# Substitutions in a nanobody against a lipoyl-binding domain-containing protein

The target was a lipoyl-binding domain-containing protein from Planctomycetaceae.

Target sequence, possibly a single domain: MPRHFPTEPDFNPQETTALTAPHPGIDPAVEISGEITAWYLRNSEEFAAGDLLYQITWPGLVIDVSAETSGLLVRILAKLRDPVEPGQQVALVQLTNTI

Starting nanobody, numbered sequentially along the chain: QVQLQESGGGLVQAGGSLRLSCAASGNISSIWFTGWYRQAPGKERELVAGIFVNDIPVYADSVKGRFTISRDNAKNTVYLQMNSLKPEDTAVYYCAVVRVVYSARPEFYRYWGQGTQVTVSS

The predicted pose of the binder on its target:
Amino acid sequence: MPRHFPTEPDFNPQETTALTAPHPGIDPAVEISGEITAWYLRNSEEFAAGDLLYQITWPGLVIDVSAETSGLLVRILAKLRDPVEPGQQVALVQLTNTI
Amino acid sequence: QVQLQESGGGLVQAGGSLRLSCAASGNISSIWFTGWYRQAPGKERELVAGIFVNDIPVYADSVKGRFTISRDNAKNTVYLQMNSLKPEDTAVYYCAVVRVVYSARPEFYRYWGQGTQVTVSS
Repeated sequence: MPRHFPTEPDFNPQETTALTAPHPGIDPAVEISGEITAWYLRNSEEFAAGDLLYQITWPGLVIDVSAETSGLLVRILAKLRDPVEPGQQVALVQLTNTI
Repeated sequence: QVQLQESGGGLVQAGGSLRLSCAASGNISSIWFTGWYRQAPGKERELVAGIFVNDIPVYADSVKGRFTISRDNAKNTVYLQMNSLKPEDTAVYYCAVVRVVYSARPEFYRYWGQGTQVTVSS
């Protein structure tokens, strides 16, 4: 297996995990929902740390969510224009074994 | 660091009115949400009213129609106008803000004032 041309991430299916929508630091009693207003990649696409993944919008606030580590986007769960609650699963990913 | 100074509390007869003020200073850029909370003796602190950076207000059901939240951008101050006050509105009222700071991801920081007493007598 080539290790330097190109470097392949080591995806482990047992490390499939969910990305969750951010908690905006507002009391749950306010009952705000975010909206997915963009996805910057599609199912089965790889991403690097720092890449934009999706955009979520709250009242007066637009947030681009970036990847913290490299990985593979396995499946989008919250689609464009879907409402999302804080902590709701928005995607399944497989992360590299770094960090 | 954000500093919040509440004022406007006091003693008032039932049916009366008070206006609370929350003046913000320090690192106030990126304030996204300002809220008024209250805590009565023996109860949990609860949100009373809040206002988002786009001026959309939210209210607890118990105060809708009686309380109004507003913002003066020139003074970096949020007001809570409390009308038709009832003895059950008696509490310490706290101002809090939520700031959003971007780095690798959004980070939300909440800052609290020290509180102002509101006492509504029969």

Every structure and every effect on binding described here was predicted by a computer model, not measured.

## Trial 1: F52K and V100I

Introducing F52K and V100I into the starting design, the first parent, greatly reduced predicted binding. In the parent, F52 in CDR2 lay against target I26, I32 and P59, while V100 in CDR3 touched target L61. The variant could not be placed reliably, so its contacts were unknown. A charged lysine plausibly suited that nonpolar patch poorly, though its effect could not be separated from that of V100I.

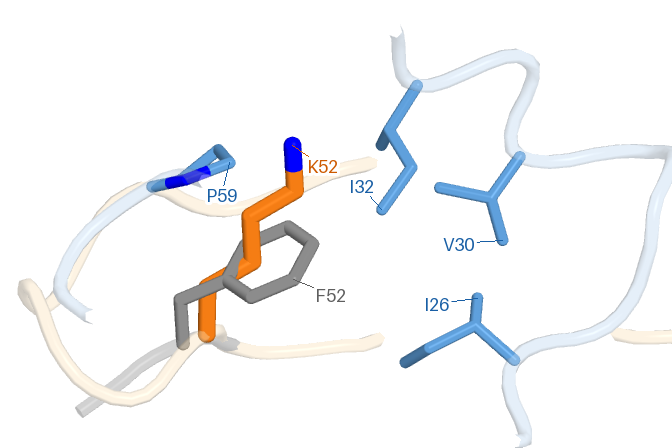
F52K laid onto the parent's pose near target I26, V30, I32 and P59, with the old side chain gray, the new one orange and target residues blue. Each close-up shows one of several predicted models, with close polar atoms joined by dashes; the text goes by what most predictions agree on, which may be fewer bonds.

## Trial 2: W32D, V53H and F108V

With W32D, V53H and F108V, the modelled interaction became much weaker. W32 in CDR1 had nestled among target P24, I26, I32, W58 and L61 and hydrogen-bonded to the backbone of P59. Binder V53 had touched target G60, and binder F108 had met target H23, P24 and L61. No dependable complex emerged, but aspartate offers neither tryptophan's broad ring nor its hydrogen-bond donor, which may have contributed.

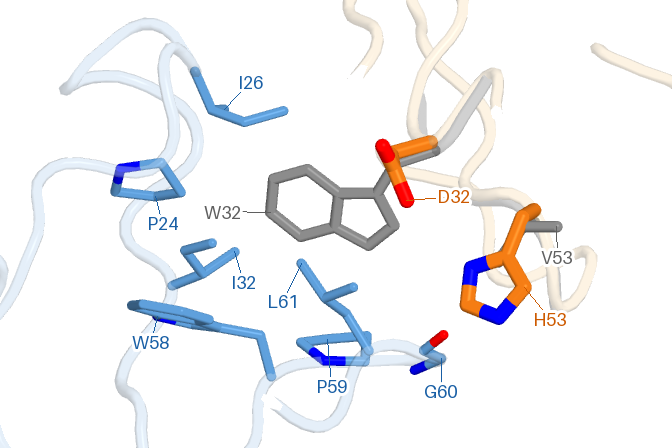
W32D and V53H laid onto the parent's pose, near target P24, I26, P59, G60 and L61.

## Trial 3: F33I, F52W, V98N and F108S

The variant carrying F33I, F52W, V98N and F108S came out far behind in the prediction. Binder F33 and F52 had both rested on target I26, while binder V98 grazed target P24 and G25. The new arrangement was uncertain. Polar residues at 98 and 108 may have removed useful nonpolar surface, and the larger ring at 52 may have fitted badly.

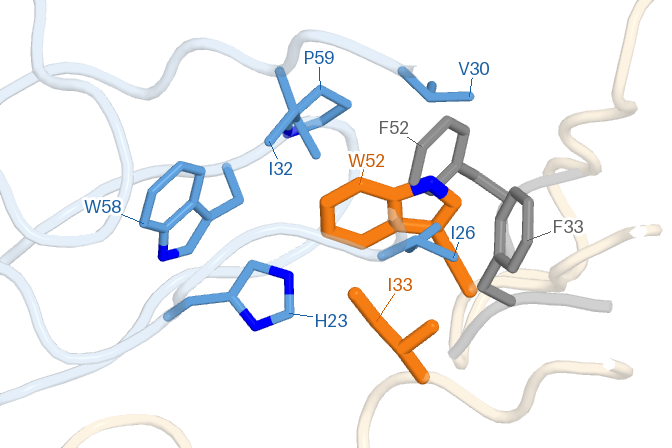
F52W and F33I with target I26, V30, I32 and P59.

## Trial 4: W32F, N54P and A104L

Predicted affinity decreased sharply with W32F, N54P and A104L. N54 in CDR2 had lain against target P59 and G60, whereas A104 in CDR3 only brushed target S66. Without a trustworthy structure, the cause remained open. Phenylalanine lacks the ring NH available to W32 for hydrogen bonding, and proline could have reshaped CDR2 by restricting its backbone.

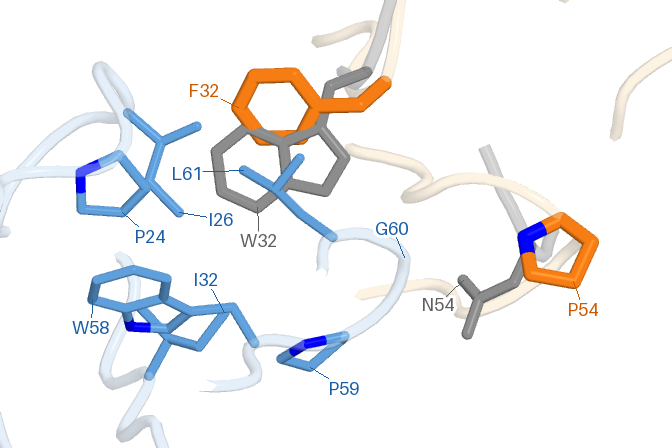
W32F and N54P with target P24, I26, W58, P59 and G60.

## Trial 5: V98P, V100M and F108L

Together, V98P, V100M and F108L strongly reduced predicted binding. All three sat in CDR3, where V100 and F108 had shared target L61. The replacements were all nonpolar, yet no clear binding mode was found, suggesting that hydrophobicity alone was insufficient. Proline at 98 might also have disturbed the base of the loop.

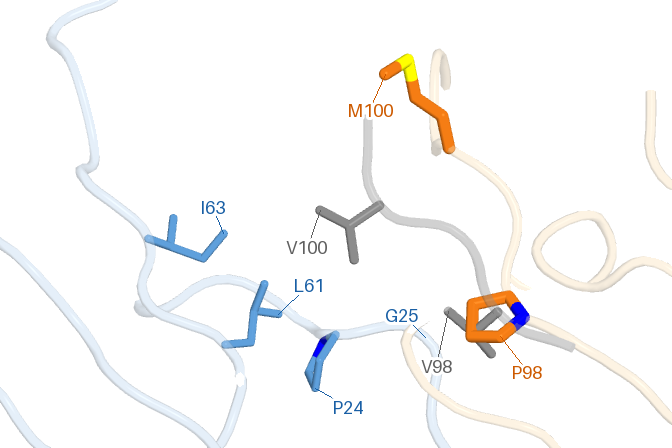
V100M and V98P laid onto the parent's pose, near target P24, G25, L61 and I63.

## Trial 6: F52I, Y102W, R105V and F108K

F52I, Y102W, R105V and F108K made the modelled interaction far weaker. In the parent's CDR3, Y102 had leaned on target I63 and R105 had formed a salt bridge with target E68. The variant's contacts were unresolved, but valine could not keep that bridge, and two aromatic rings facing largely nonpolar target surface were gone.

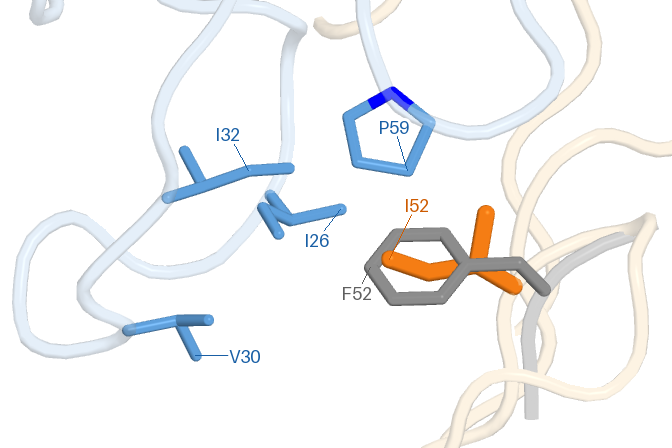
F52I with target I26, V30, I32 and P59.

## Trial 7: F33W, V98A and F108S

Predicted binding was reduced by F33W, V98A and F108S. The original side chains had all faced the target stretch from H23 to I26. A bigger ring at 33 perhaps failed to compensate for smaller residues at 98 and 108, although the complex was too uncertain to show this.

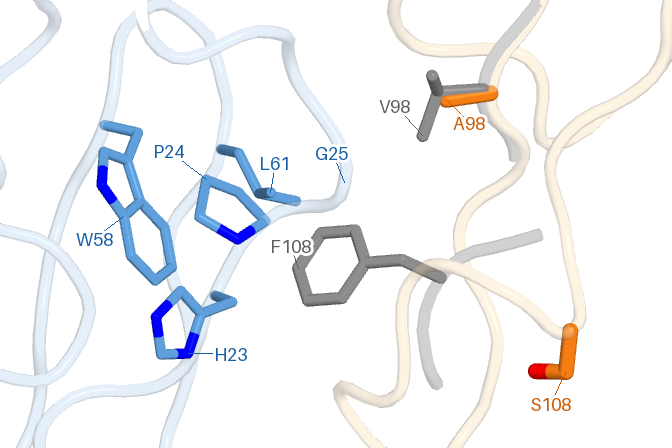
F108S and V98A laid onto the parent's pose, near target H23, P24, G25 and L61.

## Trial 8: F33I and V53M

Pairing F33I with V53M caused a large decrease in predicted affinity. Binder F33 had covered target I26, and binder V53 had sat against target G60. Because glycine lets neighbors approach its backbone closely, a long methionine might have been hard to accommodate. No reliable placement was available to check that idea.

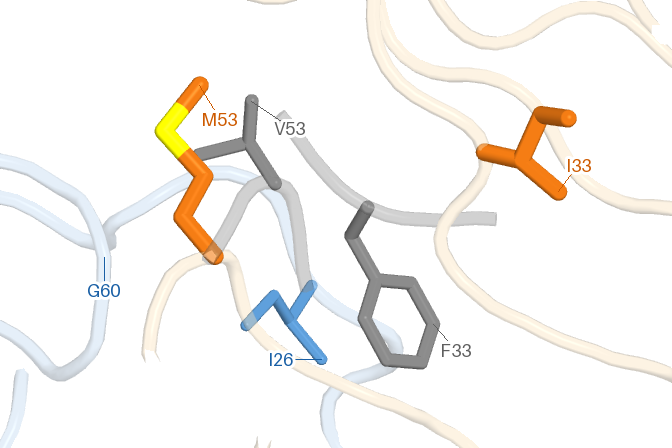
V53M and F33I with target I26 and G60.

## Trial 9: F33R and V98I

F33R with V98I fell far behind the parent in the prediction. Arginine put a charge where binder F33 had met the hydrocarbon side chain of target I26, while isoleucine added a carbon near target P24 and G25. The charge was a plausible liability, but the variant had no well-defined position on the target.

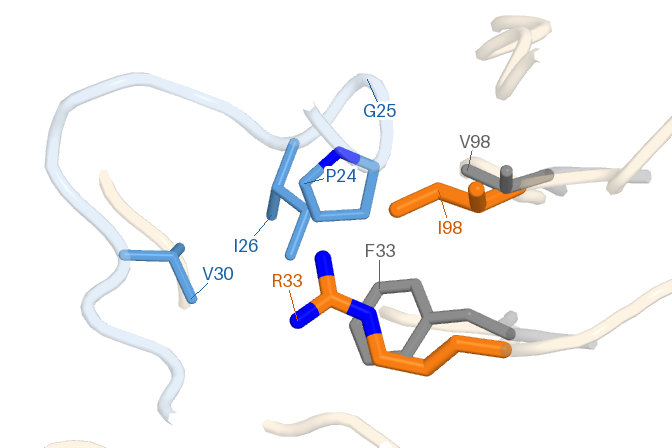
V98I and F33R with target P24, G25, I26 and V30.

## Trial 10: F33Y, V98L and Y102N

F33Y, V98L and Y102N improved predicted binding. Binder Y33 kept the contact with target I26 and also reached V30. Binder L98 settled against target G25 and I26, where valine had only grazed the loop.

Binder N102 had no consistent partner, R105 lost its salt bridge to target E68, and F108 left target L61. Fuller coverage around target I26 apparently outweighed these losses. The variant became the parent, carrying all three substitutions forward.

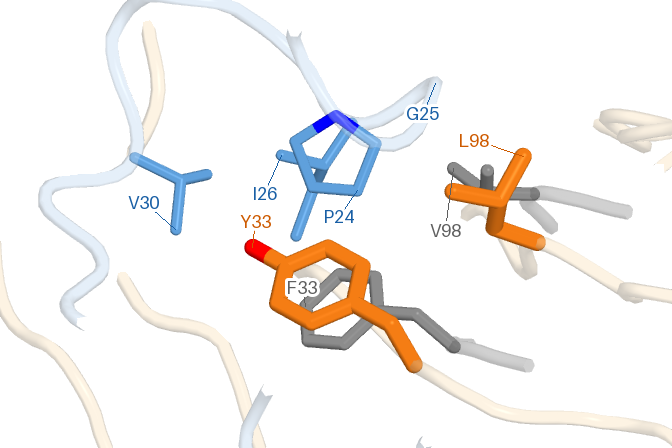
V98L and F33Y with target P24, G25, I26 and V30.

## Trial 11: F52Y, P106R and R110K

Adding F52Y, P106R and R110K to the new parent weakened the modelled interaction greatly. In CDR3, P106 had rested on target I63 and R110 had hydrogen-bonded to the backbone of target G25. The new contacts could not be established. A hydroxyl at 52 and a charge at 106 may have mismatched their nonpolar surroundings, and the shorter lysine may have missed the hydrogen bond.

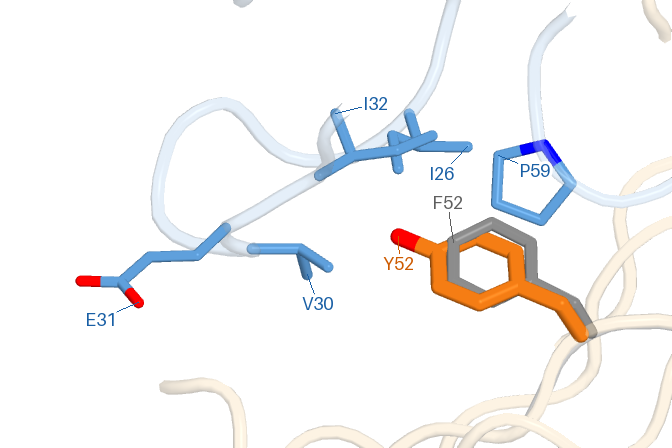
F52Y with target I26, V30, E31, I32 and P59.

## Trial 12: W32Y, L98N, V100W and F108W

Predicted affinity decreased with W32Y, L98N, V100W and F108W. Binder Y32 still touched target P24 and L61 but lost I26, I32 and W58, and its hydrogen bond moved from the backbone of P59 to that of P24. Binder N98 exchanged leucine's packing for a hydrogen bond to the backbone of target G25.

Binder W100 additionally reached target I63, and W108 kept the same partners as F108. The new contacts probably did not repay the nonpolar packing lost around target I26.

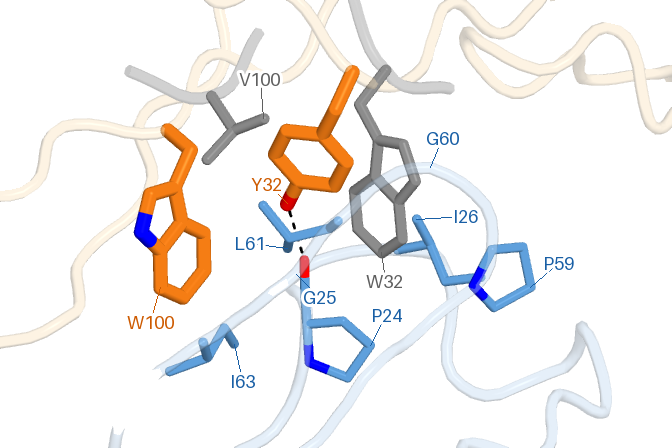
W32Y and V100W with target P24, I26, P59, L61 and I63.

## Trial 13: W32P, Y33F, F52K and S103Y

The combination of W32P, Y33F, F52K and S103Y came out far behind in the prediction. Binder S103 had only skimmed target V62, I63 and D64, whereas binder W32 and F52 had both engaged target I26, I32 and P59. Losing those two rings at once was a likely cause, though no credible complex was obtained.

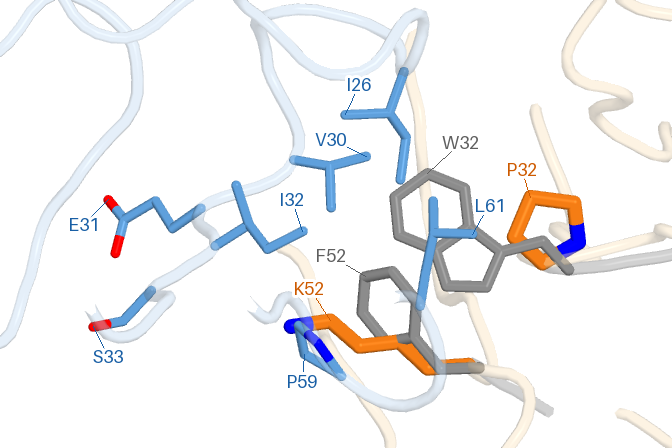
W32P and F52K laid onto the parent's pose, near target I26, I32, P59 and L61.

## Trial 14: Y33F, F52M and L98I

Y33F, F52M and L98I sharply reduced predicted binding. Binder F33 and M52 retained their predecessors' partners, and I98 kept target I26 but not G25. Elsewhere, binder R110 lost its hydrogen bond to target G25, while F108 regained target L61. These modest shifts did not readily explain so large a drop. Flexible methionine may have touched the same residues less snugly than a flat ring.

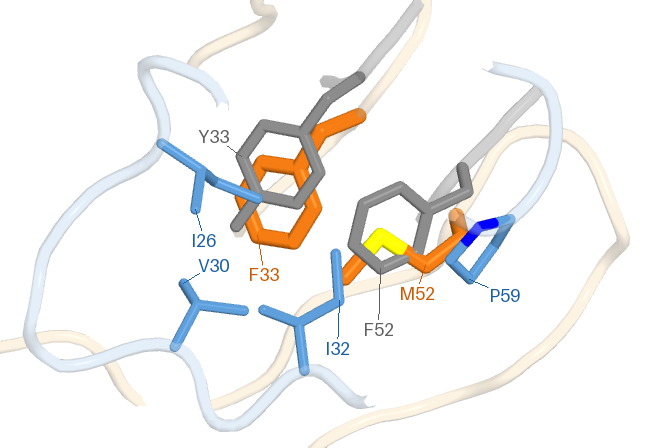
F52M and Y33F with target I26, V30, I32 and P59.

## Trial 15: W32M, V58L and P106M

The modelled interaction was much weaker after W32M, V58L and P106M. V58 in CDR2 had touched target V30, and binder P106 had met target I63. The variant's placement was unclear. Although methionine is nonpolar, it could hardly have reproduced both the wide surface and the hydrogen bond of binder W32.

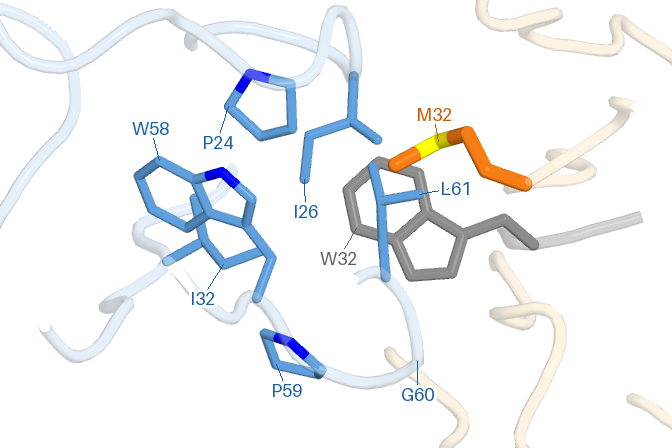
W32M with target P24, I26, I32, W58, P59 and L61.

## Trial 16: Y33S, V58Y, A104G and P106A

With Y33S, V58Y, A104G and P106A, predicted affinity increased. Binder Y58 spanned target I26 and V30, where valine had reached only V30. Binder S33 merely brushed target I26, so the new ring at 58 may have taken over from the ring at 33.

In CDR3, G104 lightly touched target D64 and S66, and A106 grazed target I63. Framework L47 lost its contact with target V30. All four substitutions passed into the new parent.

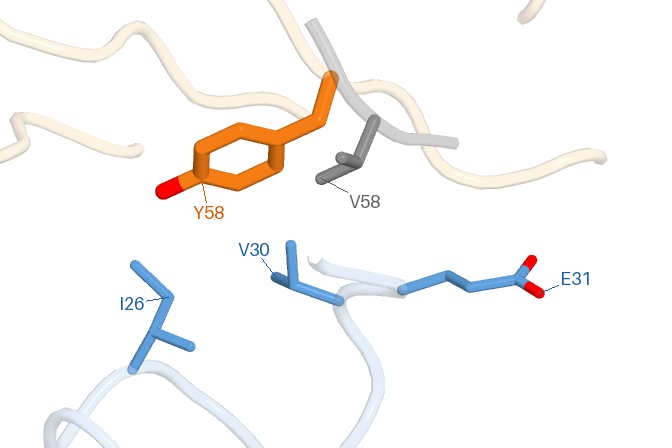
V58Y with target I26, V30 and E31.

## Trial 17: L98V and N102I

L98V and N102I came out ahead in the prediction. Restoring valine at 98 gave up packing against target I26 for a glancing contact with G25. Binder N102, which in this parent hydrogen-bonded to the backbone of target V62, became an isoleucine that skimmed target L61 and V62.

Binder L47 regained target V30, while binder W32 lost target W58. The contacts offered no clear explanation for the gain. Both substitutions were kept.

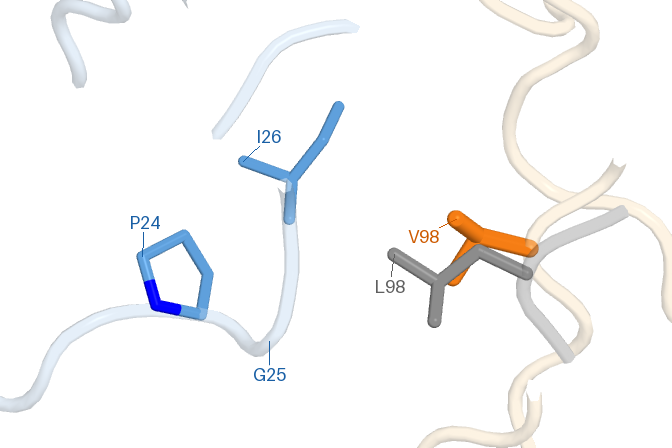
L98V with target P24, G25 and I26.

## The resulting design: F33S, V58Y, Y102I, A104G and P106A

The trial 17 variant was the best overall, with predicted binding greatly improved over the start and a moderately confident modelled interface.

Final sequence: QVQLQESGGGLVQAGGSLRLSCAASGNISSIWSTGWYRQAPGKERELVAGIFVNDIPYYADSVKGRFTISRDNAKNTVYLQMNSLKPEDTAVYYCAVVRVVISGRAEFYRYWGQGTQVTVSS

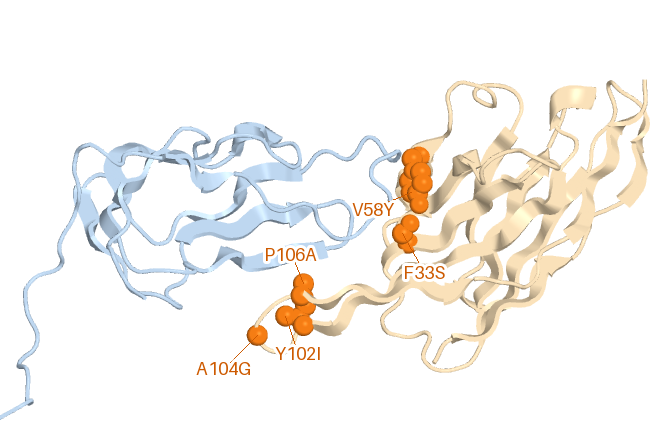
The whole final complex, with the target pale blue, the binder pale orange and the side chains that differ from the start as orange spheres.

## What this target wants from a binder

The predictions favored aromatic coverage of the nonpolar target surface formed by P24, I26, V30, I32, P59 and L61. At its center were binder W32, combining broad packing with a hydrogen bond to the target backbone, and binder F52. Every variant that replaced either fell behind, even with another aromatic residue. Substitutions always came in groups, however, so each positional preference remained an inference.

The improved designs also had a tyrosine across target I26 and V30, supplied from binder position 33 or 58. They kept nonpolar V100 and aromatic F108, which both met target L61 in the final model, and compact V53 and N54 beside target G60. Polar contacts centered on target D27, which took a hydrogen bond from framework Y37 and a salt bridge from binder R110.

Binder positions 102, 104 and 106 tolerated some change, and both valine and leucine at 98 appeared in improved designs. The predictions argued against replacing W32, F52 or F108, placing charges against the nonpolar patch, or introducing proline into the contacting loops.